User: Which surface of the target does this binder cover? The target is a DUF3572 family protein from Aureimonas, possibly a single domain of it, and the binder is a 64-residue minibinder.

Target: MIRDRDPVLDADEIGIQALMFVASHDDLMNRFLDLSGLQADGVRAAAADPSFFVSLLDFILAREEDVIDLASQLRVRPQLIGQARNVLAKATGLDLVDLPT

Starting binder: SLEDEREDRRQLEEVAAAARRFDRAIVRAYGPPPNPERDEEEFVAVIVGRAERVIERRRARRAQ

Reply: It covers a mostly helical surface with a hydrophobic middle, including the target's Leu19, Met29, Phe32, Val43, Phe52 and Leu56. The binder's first helix presents Phe22 and Ile26 to this patch, and its second adds Phe43 and Ile47. At one edge, binder arginines meet the target's acidic Asp10, Asp12 and Glu13. All structures and binding changes here are a computer model's predictions, not experimental observations.

User: What happens with Ala51 to Ile and Arg58 to Glu, in the second helix?

Reply: Predicted binding is weaker, so the starting design stays. Ile51 rests against the target's Ile16, which alanine only grazes, but Glu58 gives up arginine's salt bridge to the target's Glu13. An acid near that acidic edge may cost more than the added packing returns.

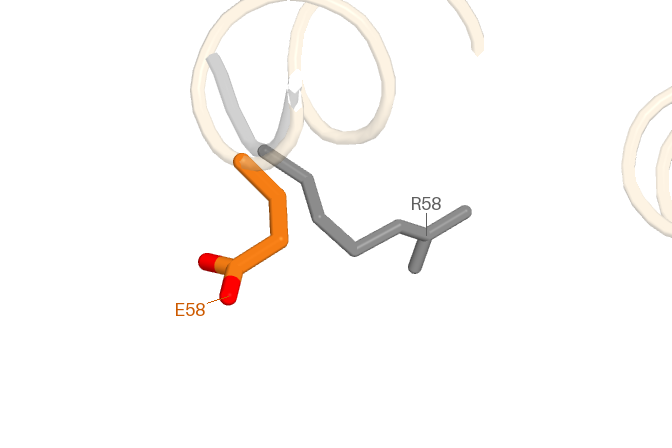
Arg58 to Glu, with the old binder laid onto the new pose, the old side chain gray and the new orange; target residues, blue in close-ups, are too distant to appear here. Throughout, dashed lines are the polar contacts of just the one model drawn; the text follows the consensus of the predictions, so the two can differ.

User: And Ala29 to His, in the first helix?

Reply: This swap is predicted to strengthen binding, and it carries forward. Alanine hardly reaches the target's Leu33, whereas histidine lies against the target's Asn30 and Leu33 and hydrogen-bonds to Asp34. A flat ring with polar nitrogens seems to suit this partly greasy, partly polar spot.

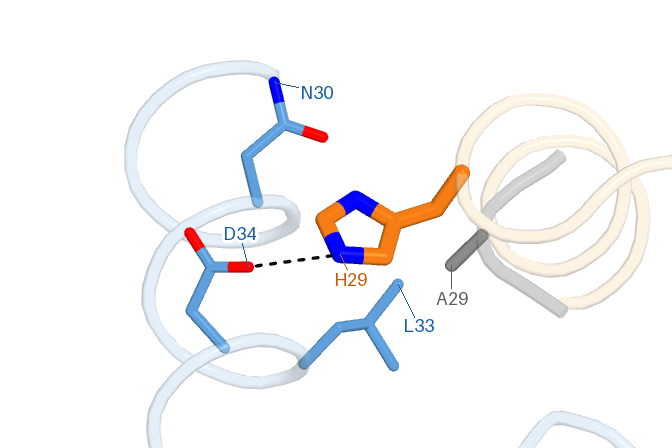
Ala29 to His beside the target's Asn30, Leu33 and Asp34.

User: What about His29 to Lys with Asp39 to Gln?

Reply: Predicted affinity is lower than for the best design so far, so neither is kept. Lys29 forms a salt bridge with the target's Asp34 but loses contact with its Asn30. In the second helix, Gln39 removes a negative charge near the target's Asp41 and still touches Arg44. That looks harmless, making the lost ring the likelier cause.

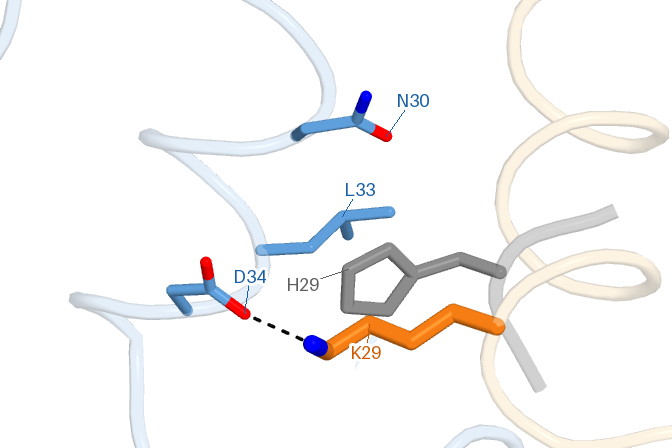
His29 to Lys with the target's Asn30, Leu33 and Asp34.

User: How do Ala19 to Leu and Val27 to Ala fare in the first helix?

Reply: The design is a much poorer predicted binder. The new leucine makes fuller contact with the target's Leu19, while position 27 only skims the target's Arg44 either way. The binder's Phe22 loses the target's Leu56, so the added bulk may disturb the central packing.

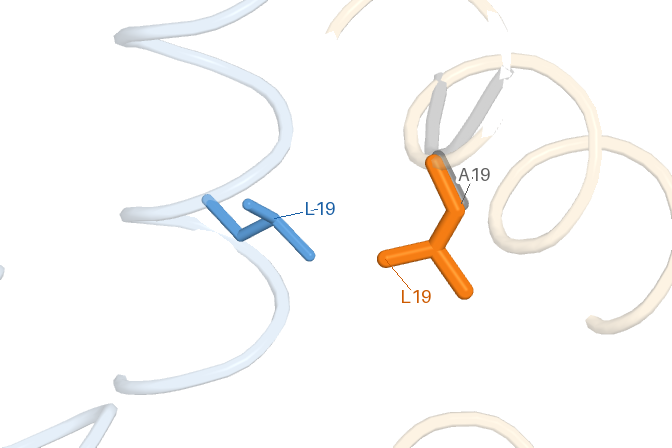
The binder's Ala19 to Leu swap beside the target's Leu19.

User: What does Arg61 to Met do alone?

Reply: Predicted binding is essentially unchanged, and arginine stays. Near the end of the second helix, it touches the target's Val8, while methionine finds no lasting partner. This peripheral contact appears to matter little.

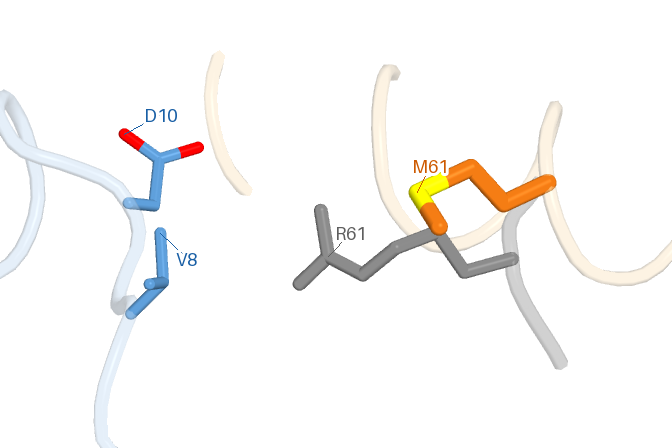
Arg61 to Met near the target's Val8 and Asp10.

User: And Tyr30 to Asn with Asp39 to Leu?

Reply: Predicted binding is stronger, and both join His29 in the best design so far. The binder's Asn30 keeps tyrosine's hydrogen bond to the target's Leu38 backbone and its contact with Gln39, while the binder's Ile26 picks up the target's Leu33. Leu39 lies against the target's Asp41, where aspartate puts two negative charges close together. Relieving that repulsion plausibly helps, though the swaps cannot be credited separately.

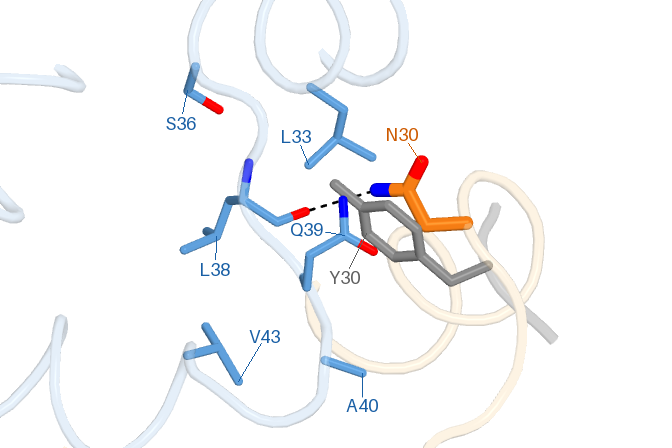
Tyr30 to Asn among the target's Leu33, Leu38, Gln39 and Ala40.

User: What about Val46 to Arg, in the second helix?

Reply: It is predicted to weaken binding, so valine stays. The side chain's contact shifts from the target's Ala47 to Ala48 without finding a charged partner, and the binder's Ile26 and His29 lose some packing. A compact, uncharged residue may fit better against these alanines.

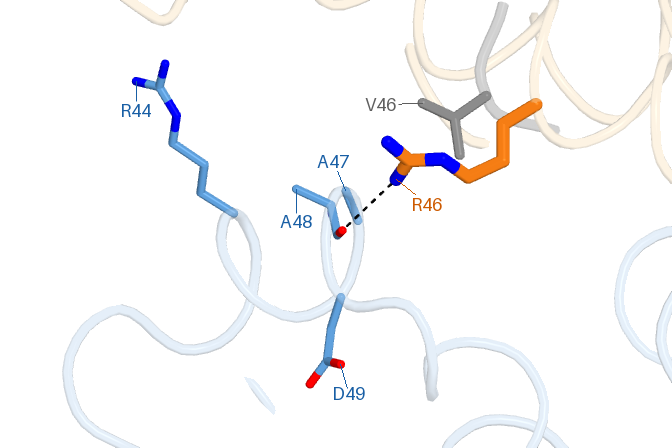
Val46 to Arg near the target's Arg44, Ala47, Ala48 and Asp49.

User: How about Glu14 to Ile and Arg21 to Leu, in the first helix?

Reply: Predicted affinity is far lower. Position 14 scarcely reaches the target's Met20 in either form. Arg21, however, forms a salt bridge with the target's Asp26, hydrogen-bonds to the Ala23 backbone and touches Ser24. Leucine retains only a nonpolar contact with Ala23, so the lost polar bonds are the likely cost.

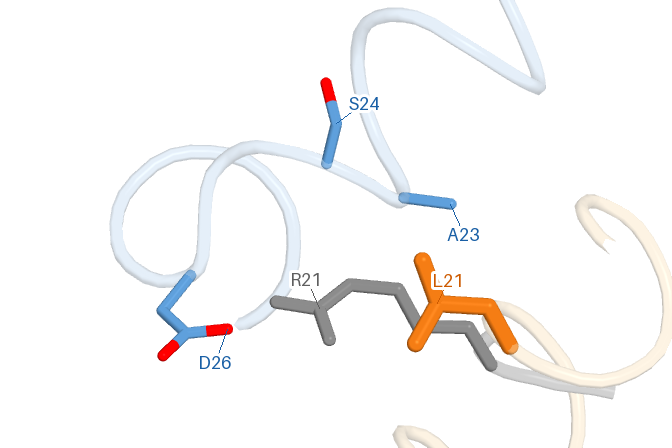
Arg21 to Leu beside the target's Ala23, Ser24 and Asp26.

User: And Arg21 to Ile with Arg57 to Leu?

Reply: Predicted binding is again much weaker, and both arginines stay. Ile21 touches only the target's Ala23, and Leu57, in the second helix, loses the salt bridges to the target's Asp10 and Asp12. Hydrophobic side chains cannot pair with acids, which probably explains the drop, though each swap's share is unknown.

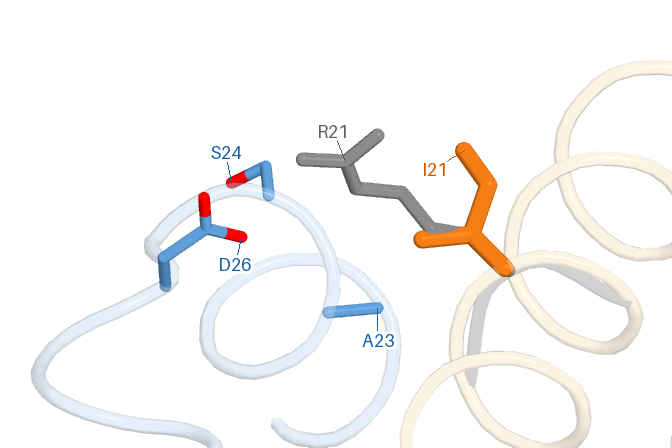
Arg21 to Ile beside the target's Ala23, Ser24 and Asp26.

User: What comes of Asp23 to Phe with His29 to Ala?

Reply: Predicted affinity is about level, so the best design so far stands. In the first helix, Phe23 settles against the target's Val43, which aspartate only brushes. Ala29 gives up histidine's contacts with the target's Asn30 and Asp34. Since histidine outperforms alanine as a single swap, a gain from Phe23 may be offsetting its loss.

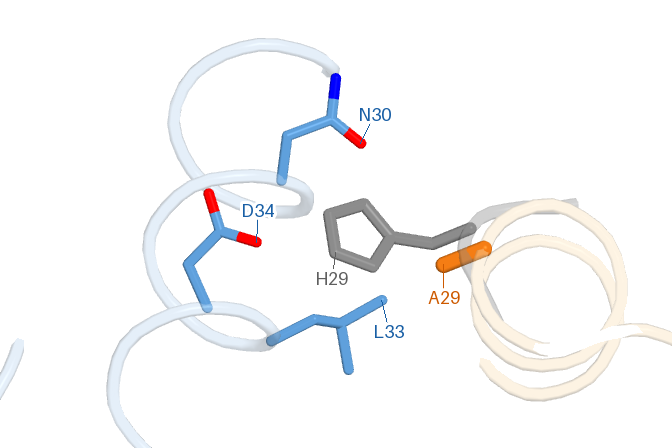
His29 to Ala with the target's Asn30, Leu33 and Asp34.

User: What about Val15 to Phe and Ala51 to Trp, one in each helix?

Reply: Together they are predicted to weaken binding sharply. Phe15 keeps valine's contact with the target's Ile16 and adds Gln17 and Met20, while Trp51 covers the target's Glu13 and Ile16. These added contacts do not explain the result, though two large rings around Ile16 may be hard to accommodate.

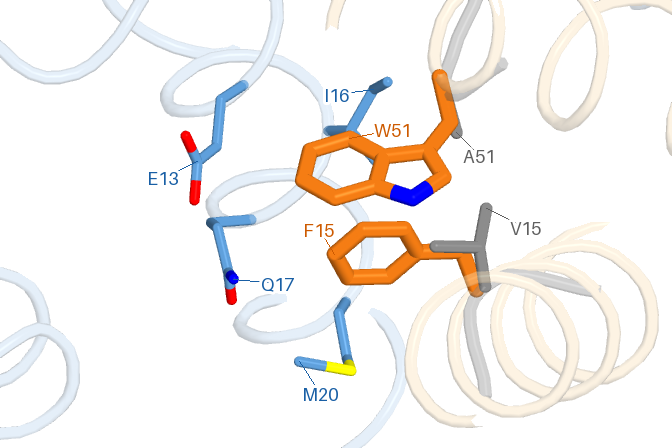
Val15 to Phe and Ala51 to Trp around the target's Glu13, Ile16, Gln17 and Met20.

User: And Ile26 to Phe with Val46 to Glu?

Reply: This is a far poorer predicted binder. Phe26 meets the same target residues as isoleucine, including Leu33, Leu38 and Val43, while Glu46 sets a charge against the target's Ala47 and Ala48. The binder's Phe22 loses the target's Ala23 and Leu56, suggesting that the bulk, the charge or both unsettle the fit.

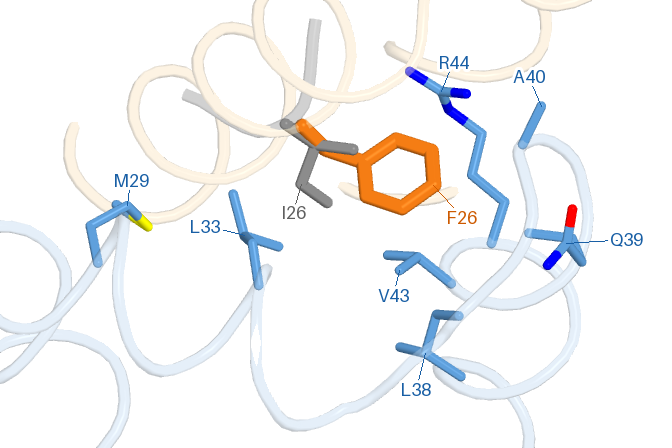
Ile26 to Phe among the target's Leu33, Leu38, Gln39, Ala40 and Val43.

User: How do Phe22 to Asn and Arg61 to Lys fare?

Reply: Predicted binding is much weaker, and the binder cannot be placed reliably, so its new contacts are unknown. Phe22 normally nestles among the target's Leu19, Ala23, Met29, Phe32, Phe52 and Leu56, whereas Arg61 has no lasting contact by now. Putting a small polar side chain in that hydrophobic pocket is the probable cause.

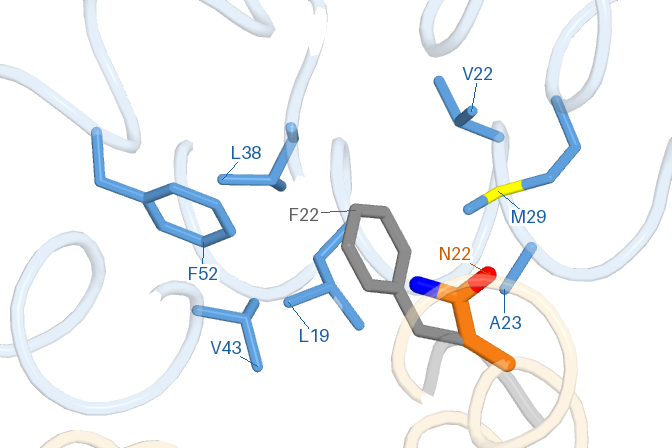
Phe22 to Asn, with the variant laid onto the earlier design's pose, near the target's Leu19, Ala23, Met29 and Phe52.

User: What about Pro33 to Phe, in the loop between the helices?

Reply: Predicted affinity is lower. Both residues touch the target's Ala40 and Asp41, so the ring gains no partner, and the binder's Arg50 loses a hydrogen bond to the target's Ala47 backbone. Proline's rigidity may help shape the loop.

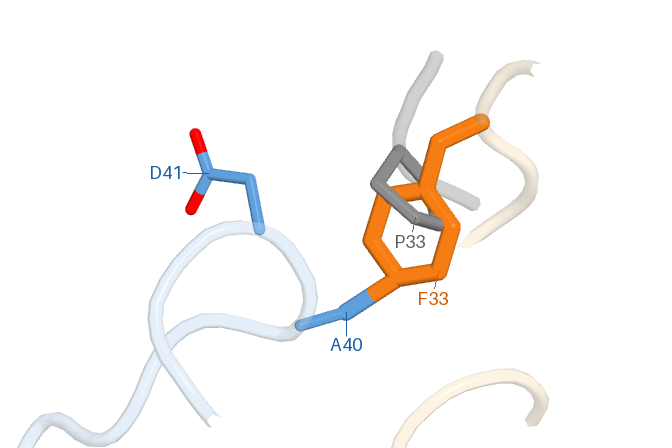
Pro33 to Phe beside the target's Ala40 and Asp41.

User: And His29 to Arg with Pro33 to Arg?

Reply: The pair is predicted to weaken binding greatly. Arg29 forms a salt bridge with the target's Asp34, and Arg33 with its Asp41, but their predecessors' contacts with the target's Asn30 and Ala40 disappear. Matching charges apparently cannot replace the fit of histidine and proline.

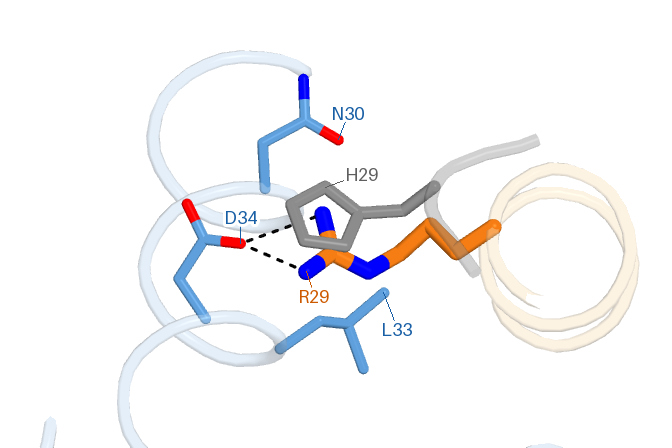
His29 to Arg with the target's Asn30, Leu33 and Asp34.

User: What do His29 to Ile and Val54 to His do?

Reply: They make a much poorer predicted binder. Ile29 keeps only the target's Leu33, losing Asn30 and the bond to Asp34. In the second helix, His54 trades the target's Asp10 for Ile16 and hydrogen-bonds to Glu13. The binder's Val15 and Phe22 also lose contacts, so a shifted fit may compound the loss at position 29.

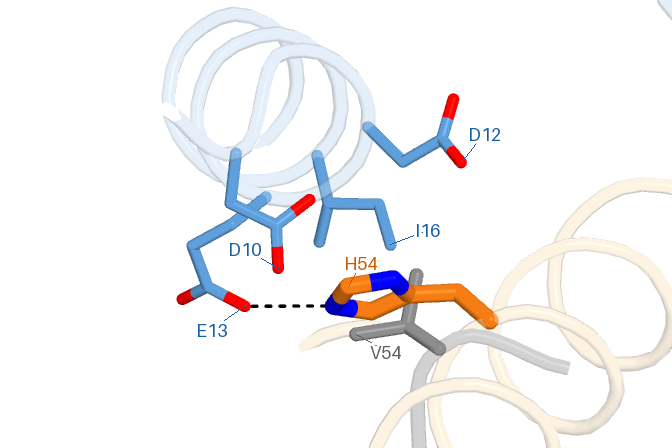
Val54 to His among the target's Asp10, Asp12, Glu13 and Ile16.

User: How about Asp23 to Phe with Ala51 to Lys?

Reply: Predicted affinity is higher, and both carry forward. The old side chains hardly reach the target. Now Phe23 lies against the target's Ala40 and Val43, while Lys51 runs alongside its Ile16 and forms a salt bridge with Glu13. Lysine's hydrocarbon stem and charged tip seem well matched to that boundary, though either swap could supply the gain.

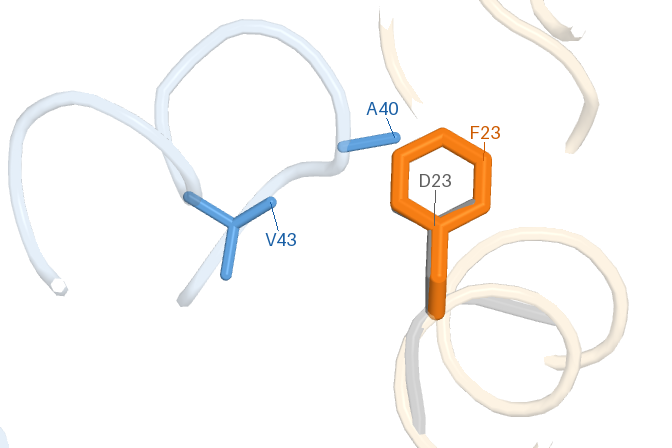
Asp23 to Phe beside the target's Ala40 and Val43.

User: And Phe22 to Tyr with Asn30 to Glu?

Reply: Predicted binding is far weaker, and the binder sits differently. Tyr22 leaves the pocket, touching the target's Phe53 and hydrogen-bonding to its Ala48 backbone. Glu30 loses asparagine's hold on the target's Leu38 and Gln39. The pocket may not tolerate a buried hydroxyl, but the new acid could also contribute.

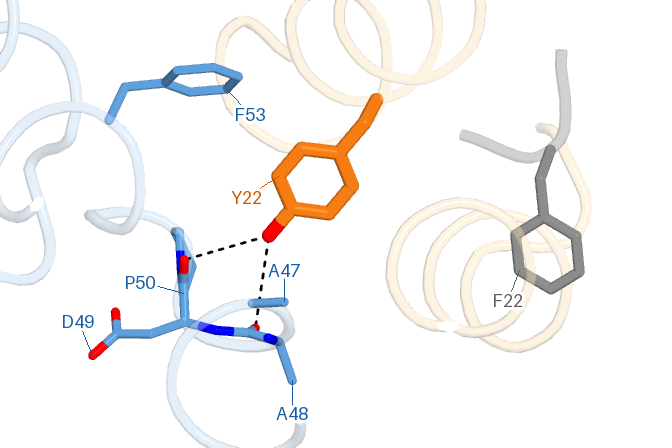
Phe22 to Tyr, with the old binder laid onto the new pose, near the target's Ala47, Ala48, Asp49, Pro50 and Phe53.

User: Which design is best overall?

Reply: The one combining Asp23 to Phe, Ala29 to His, Tyr30 to Asn, Asp39 to Leu and Ala51 to Lys. Its predicted binding is much stronger than the starting design's, and its interface is modelled with confidence.

Final binder: SLEDEREDRRQLEEVAAAARRFFRAIVRHNGPPPNPERLEEEFVAVIVGRKERVIERRRARRAQ

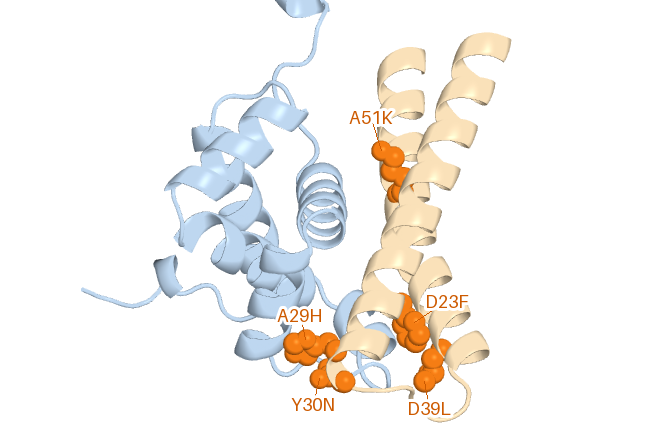
The whole final complex, with the target pale blue, the binder pale orange and side chains that differ from the start as orange spheres.

User: So what does this target want from a binder?

Reply: The predictions favor a closely fitted hydrophobic center, with the binder's Phe22 in the pocket and Phe23, Ile26, Phe43 and Ile47 around it. At the rim, they favor histidine at 29, a hydrogen-bonding asparagine at 30, proline at 33 and an uncharged leucine at 39. Positive side chains at 21, 51 and 57 suit the target's nearby acids.

They disfavor polar groups at binder position 22, extra bulk at 15, 19 or 26, charge at 46 and an acid at 58, although most of this is inferred from paired swaps. Above all, they favor preserving the central fit, since extra contacts or salt bridges alone do not ensure stronger predicted binding.